# Side-chain swaps in a minibinder for SsrA-binding protein

The target is bacterial SsrA-binding protein.

Target sequence: MAHGQPAPKATVTFATNHKARRDYDILETAEAGVELKGTEVKSIRQHRVTVDDSFARIDEGELFLYNMHVSPYAQGGRANVDPIRPRKLLLHRREIERLQGLLSQKRVTLVPLRLYQAHGLVKVELAVGRGRRQFEKRDRIRERESQRELDRTLRLRQKRG

Starting binder: DEEFFERFLQELQEMIDFFIFRLAAMVEEGASPEEIAEKIRQFAEFIGRVFERWYRKWRRRQRRRRQ

In silico complex, binder last:
Amino acid sequence: MAHGQPAPKATVTFATNHKARRDYDILETAEAGVELKGTEVKSIRQHRVTVDDSFARIDEGELFLYNMHVSPYAQGGRANVDPIRPRKLLLHRREIERLQGLLSQKRVTLVPLRLYQAHGLVKVELAVGRGRRQFEKRDRIRERESQRELDRTLRLRQKRG
Amino acid sequence: DEEFFERFLQELQEMIDFFIFRLAAMVEEGASPEEIAEKIRQFAEFIGRVFERWYRKWRRRQRRRRQ
């Protein structure tokens, strides 16, 4: 037996955003909790989760992680949770307010770098990133496309409210 | 209500900008047309959920007027 050998206890990482550091300049990071349902925790512990296209936004003073895919746990089922539902991120209000200020003043995006376990809980390393390819004619084209999509969406709304 | 709708439009624009950035990165990486199409399909599904969330908030605002 080797004395002083550490337990095989490294931080357990469930998912890594493999392209975040290539696509963004990372300005800062923060650790946030994730509000999850029990079945989602089970799937995440089986590493059945991806964050490569995930992002976070602040909605009415709360922080949400969007587009994180968590595969259904019980395959015999019907009571599946939506795999890509928004999930609330748990961060102090002062930090959420600080992030909101950054988002308002700068061209930055909140993206997860990885999803991992700390202190028995699922955590996300959330980054403030600046996209590396933002100075092109595409900004003008994107603006026109966005306007047309909004107009189209408004006209194509078929369901009655 | 105009402010509520304008916030939605701003949210939608920011999400579209994010996905366009992601798609451009995929093209630069040489992603296949099939990979790009699948990502666009995922993006469209996500946008549908954004509309659903906004619609629920809008309905709640209408209910605050008391029937």

All structures and binding effects here are model predictions, so experiments might show something different.

## Round 1

Problem: What happens when the binder changes F to R at position 21, F to R at position 51 and K to T at position 57?

Solution: It is predicted to bind far more weakly, with no reliable placement. F21 had rested against target D23, Y24 and G131, and K57 had paired with target D59, while F51 made no lasting target contact. No single swap can be blamed.

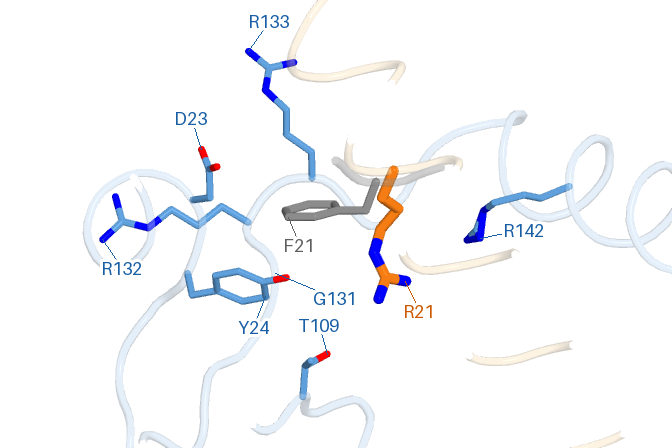
F to R at position 21, overlaid on the earlier pose near target D23, Y24 and G131, with the old side chain gray, the new one orange and target residues blue. The close-ups each come from a single predicted structure, whose polar contacts are dashed; the text goes by what most predictions agree on, which may be fewer bonds.

## Round 2

Problem: How does A to R at position 25, in the binder's first helix, fare?

Solution: The swap is predicted to be helpful and is carried forward. Alanine only grazed target D23, whereas the long, positive arginine lies against it and forms a salt bridge, the likely source of the gain.

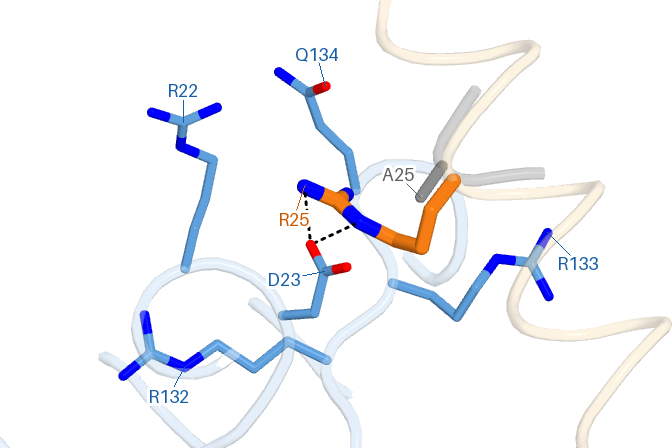
A to R at position 25, with target R22, D23 and R133.

## Round 3

Problem: Does R to K at position 22, in the same helix, matter?

Solution: The binder is predicted to bind more tightly, making this the best design so far. Lysine keeps arginine's salt bridges to target D23 and D53 and its hydrogen bond to the D52 backbone. It also nestles against D53, suggesting that the slimmer side chain fits this acidic patch better.

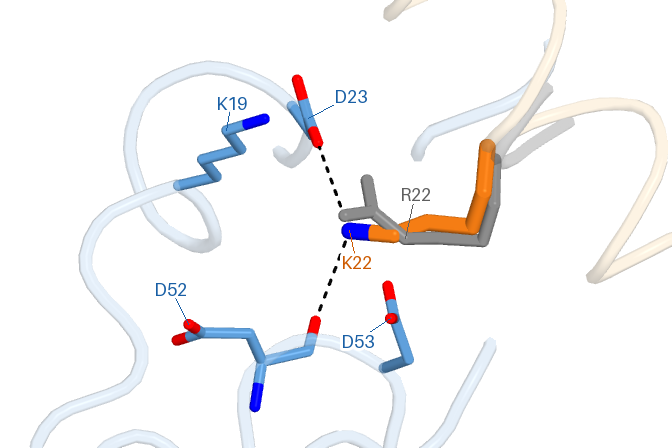
R to K at position 22, with target D23, D52 and D53.

## Round 4

Problem: What follows from M to Q at position 15, in the first helix?

Solution: The calculation disfavors it, so it is dropped. Methionine touched target F55, R57 and Y66, but the more polar glutamine retains only F55. Binder K22 also loses target D53. In this setting, those losses apparently outweigh a new salt bridge from binder R7 to target E60.

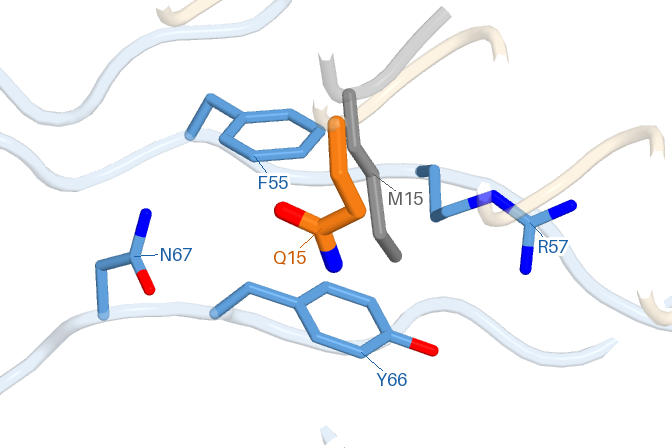
M to Q at position 15, with target F55, R57 and Y66.

## Round 5

Problem: What is the effect of F to I at position 46, in the second helix?

Solution: It is computed to be unfavorable, and F46 stays. Isoleucine still meets target Y66, N67 and I84 but loses F55. The shorter, branched side chain probably cannot span this surface as the flat ring does.

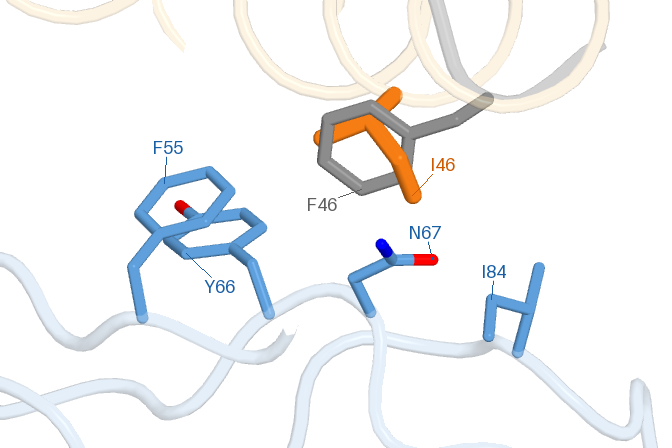
F to I at position 46, with target F55, Y66, N67 and I84.

## Round 6

Problem: How does the binder respond to R to E at position 25?

Solution: It is predicted to bind much more weakly than the best design so far, and its placement becomes uncertain. The salt bridge to target D23 is no longer possible, and the negative glutamate plausibly repels that aspartate.

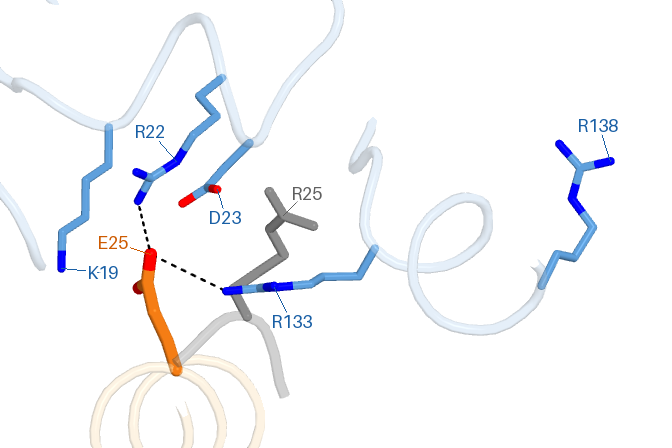
R to E at position 25, with target K19, R22 and D23.

## Round 7

Problem: What does F to L at position 21, in the first helix, do?

Solution: The swap is predicted to be very harmful, leaving no dependable pose. The ring had lain against target D23, Y24, G131 and R132. Leucine is also hydrophobic, so that property alone seems insufficient here.

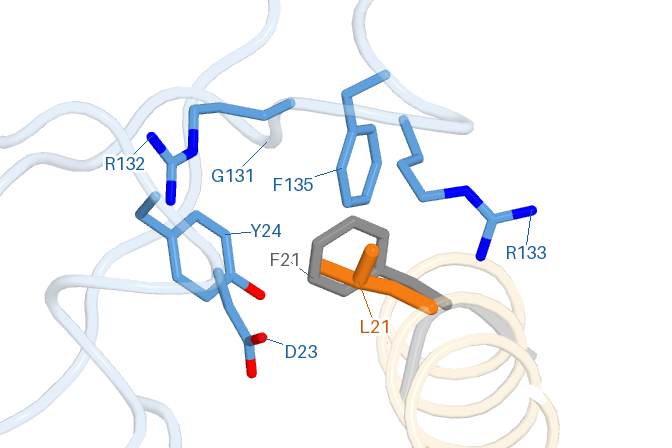
F to L at position 21, with target D23, Y24, G131 and R132.

## Round 8

Problem: And F to Q at position 21?

Solution: This is strongly disfavored by the calculation, which finds no convincing complex. A flexible, polar amide presumably cannot replace the broad surface the ring offered target Y24 and G131.

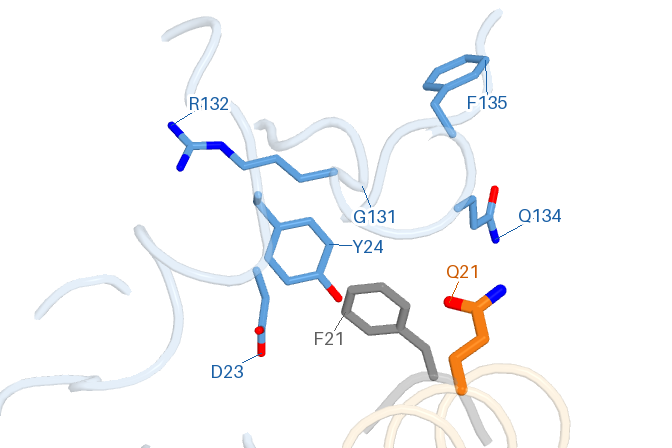
F to Q at position 21, with target D23, Y24 and G131.

## Round 9

Problem: What comes of R to Y at position 25?

Solution: Much weaker binding is predicted, without a trustworthy pose, so R25 remains. Tyrosine cannot form a salt bridge with target D23. Since the starting design docked with alanine here, the rigid ring's bulk may be an added difficulty.

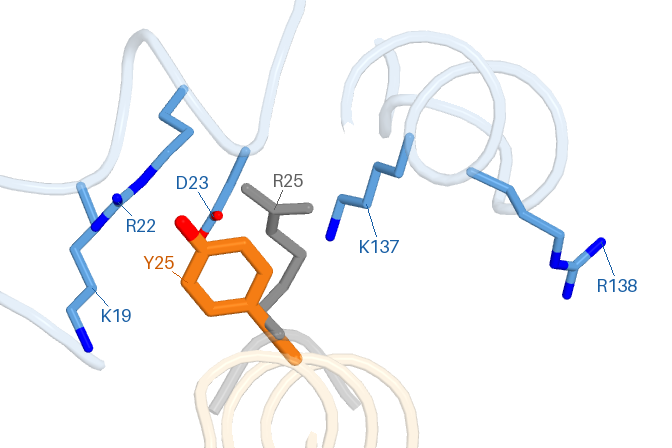
R to Y at position 25, with target R22 and D23.

## Round 10

Problem: How does E to W at position 11, in the first helix, compare?

Solution: It is computed to be unfavorable and is set aside. Tryptophan keeps contact with target R57, adds Y66 and removes a negative charge near D59. However, binder M15 loses R57 and Y66, so the large ring may simply displace its neighbor.

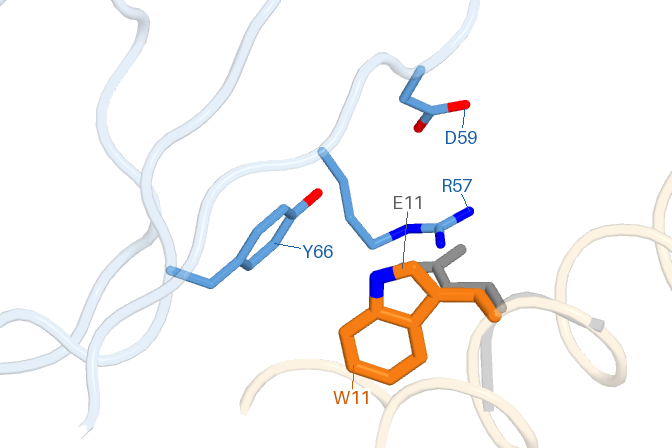
E to W at position 11, with target R57, D59 and Y66.

## Round 11

Problem: What happens with F to W at position 21?

Solution: The binder is predicted to bind far more weakly and cannot be placed with confidence. Tryptophan is aromatic but larger. Together with the leucine and glutamine results, this suggests that the site by target Y24 and G131 suits phenylalanine's particular size and shape.

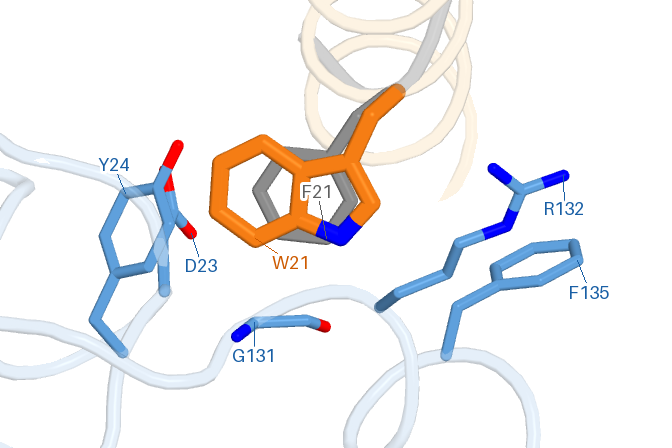
F to W at position 21, overlaid on the earlier pose near target D23, Y24 and G131.

## Round 12

Problem: What is the joint effect of E to D at position 14, F to I at position 46 and Y to G at position 55 of the binder?

Solution: The set is predicted to be harmful and is not kept. D14 preserves the salt bridge to target R57, while I46 again loses target F55. Binder position 55 has no stable target contact either way, though glycine can loosen a helix. The swap at 46 was disfavored alone, but the others' shares are unknown.

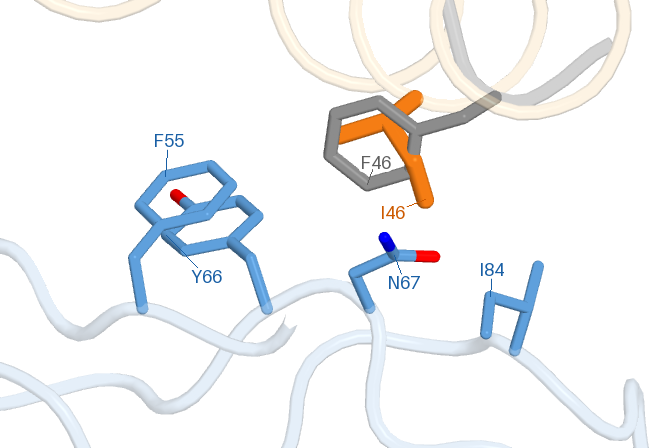
F to I at position 46, with target F55, Y66, N67 and I84.

## Round 13

Problem: How does F to S at position 18, in the first helix, turn out?

Solution: It is computed to be highly unfavorable, with no credible docking. The ring had covered target D53, F55 and T109, and small, polar serine probably leaves that surface unfilled.

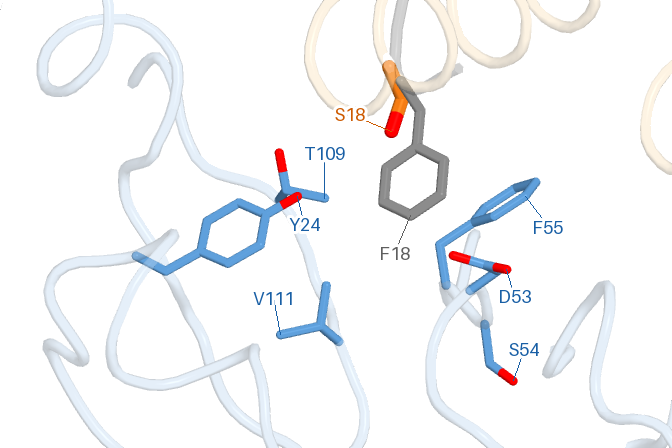
F to S at position 18, overlaid on the earlier pose near target D53, F55 and T109.

## Round 14

Problem: What results from F to M at position 18, F to P at position 46 and R to H at position 53?

Solution: The calculation strongly disfavors the trio and gives no reliable pose. Both rings that touched target F55 are gone, as is the arginine that paired with target D82 and leaned on P86. Proline may also distort the second helix, but the effects cannot be separated.

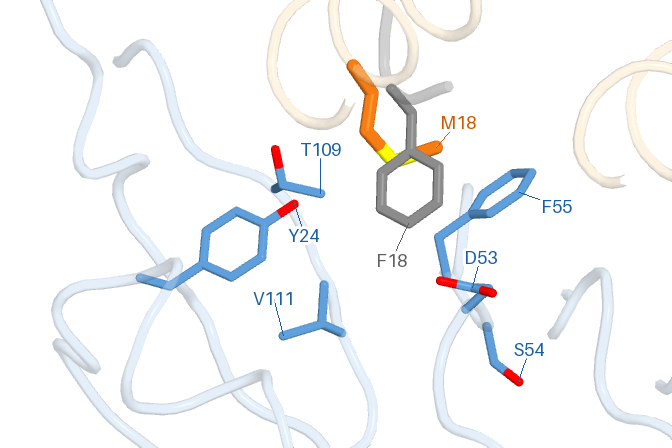
F to M at position 18, with target D53, F55 and T109.

## Round 15

Problem: What about E to D at position 14, M to Q at position 15 and R to A at position 25?

Solution: This binder is predicted to bind more tightly and becomes the best design so far. D14 keeps the salt bridge to target R57 and now lies against both R57 and F55. Q15 gives up target R57 and Y66, retains F55 and hydrogen-bonds to N67. A25 loses the bridge to target D23, while binder R7 gains one to target E60.

Glutamine was disfavored alone, and alanine undoes an earlier gain, so these swaps seem to depend on context. None can take individual credit.

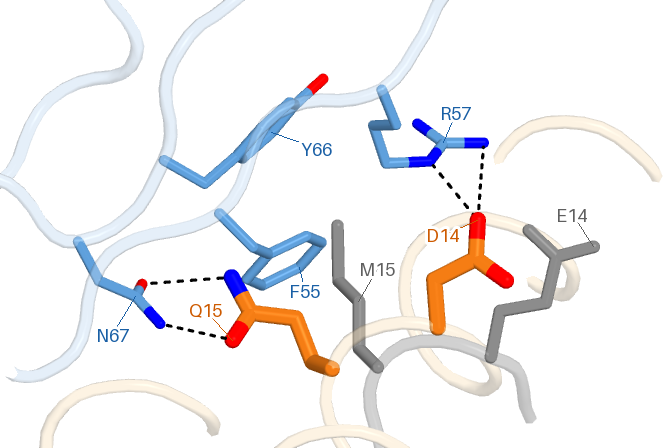
M to Q at position 15 and E to D at position 14, with target F55, R57, Y66 and N67.

## Round 16

Problem: How do R to K at position 7, E to I at position 11 and E to S at position 28 fare together?

Solution: They are predicted to be very harmful, and the pose becomes unreliable. R7 had formed salt bridges with target D59 and E60, and E11 with target R57, while E28 had no persistent contact. Isoleucine cannot pair with a charge, and lysine has less reach than arginine, but the cause is not isolated.

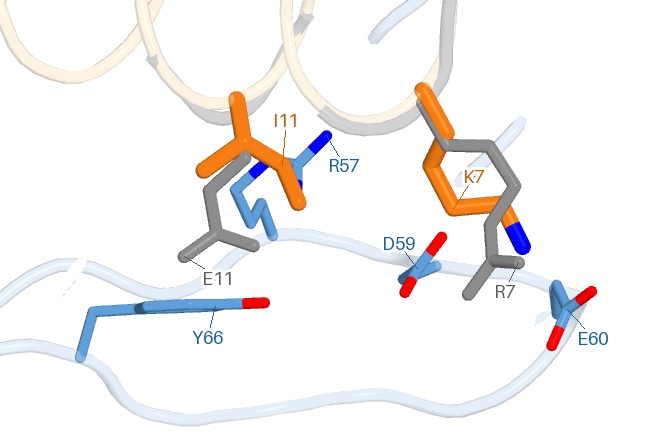
R to K at position 7 and E to I at position 11, overlaid on the earlier pose near target R57, D59, E60 and Y66.

## Round 17

Problem: What follows from R to Q at position 7, F to Y at position 18 and E to D at position 29?

Solution: Far weaker binding is predicted, so the set is dropped. Neutral Q7 loses the salt bridges to target D59 and E60. Y18 still touches target D53 and F55 and hydrogen-bonds to the S54 backbone, and D29 stays paired with target R22. Binder K22 trades its bridge to target D53 for one to D23. Lost charge pairing may contribute, though no swap is tested alone.

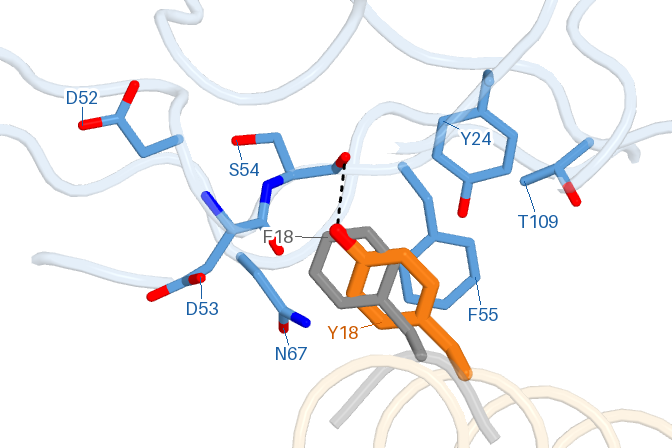
F to Y at position 18, with target D53, S54 and F55.

## What the predictions favor

The best design overall comes from round 15 and is predicted to bind far more tightly than the start. It carries E to D at position 14, M to Q at position 15 and R to K at position 22, with position 25 back to alanine.

Final binder: DEEFFERFLQELQDQIDFFIFKLAAMVEEGASPEEIAEKIRQFAEFIGRVFERWYRKWRRRQRRRRQ

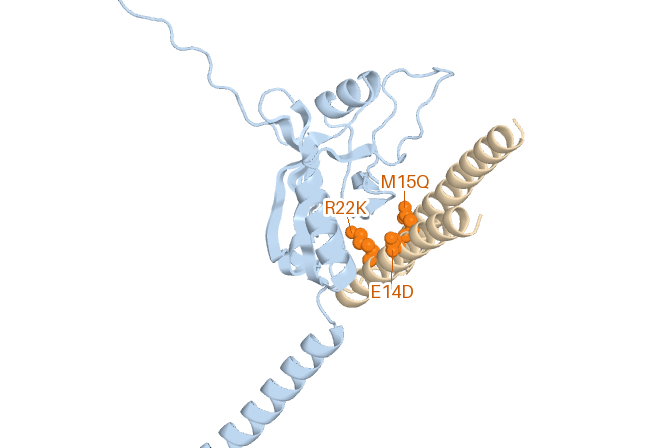
The final complex, with the target pale blue, the binder pale orange and side chains that differ from the start as orange spheres.

The predictions favor phenylalanines at the heart of the interface: binder F18 against target D53, S54 and F55, F21 against D23, Y24 and G131, and F46 against N67 and I84.

Around them, they favor complementary charges. Binder R7 meets target D59 and E60, K22 and K39 meet D53, and R49 meets D82. Acidic binder E11 and D14 face target R57, and E29 faces target R22. Of these residues, only K22 is shown to help by a single swap. Q15 is favored only alongside D14 and A25, and position 25 accepts alanine or arginine, depending on context.

The calculations argue against leucine, glutamine or tryptophan at binder position 21, serine at 18, isoleucine at 46, tryptophan at 11, and glutamate or tyrosine at 25.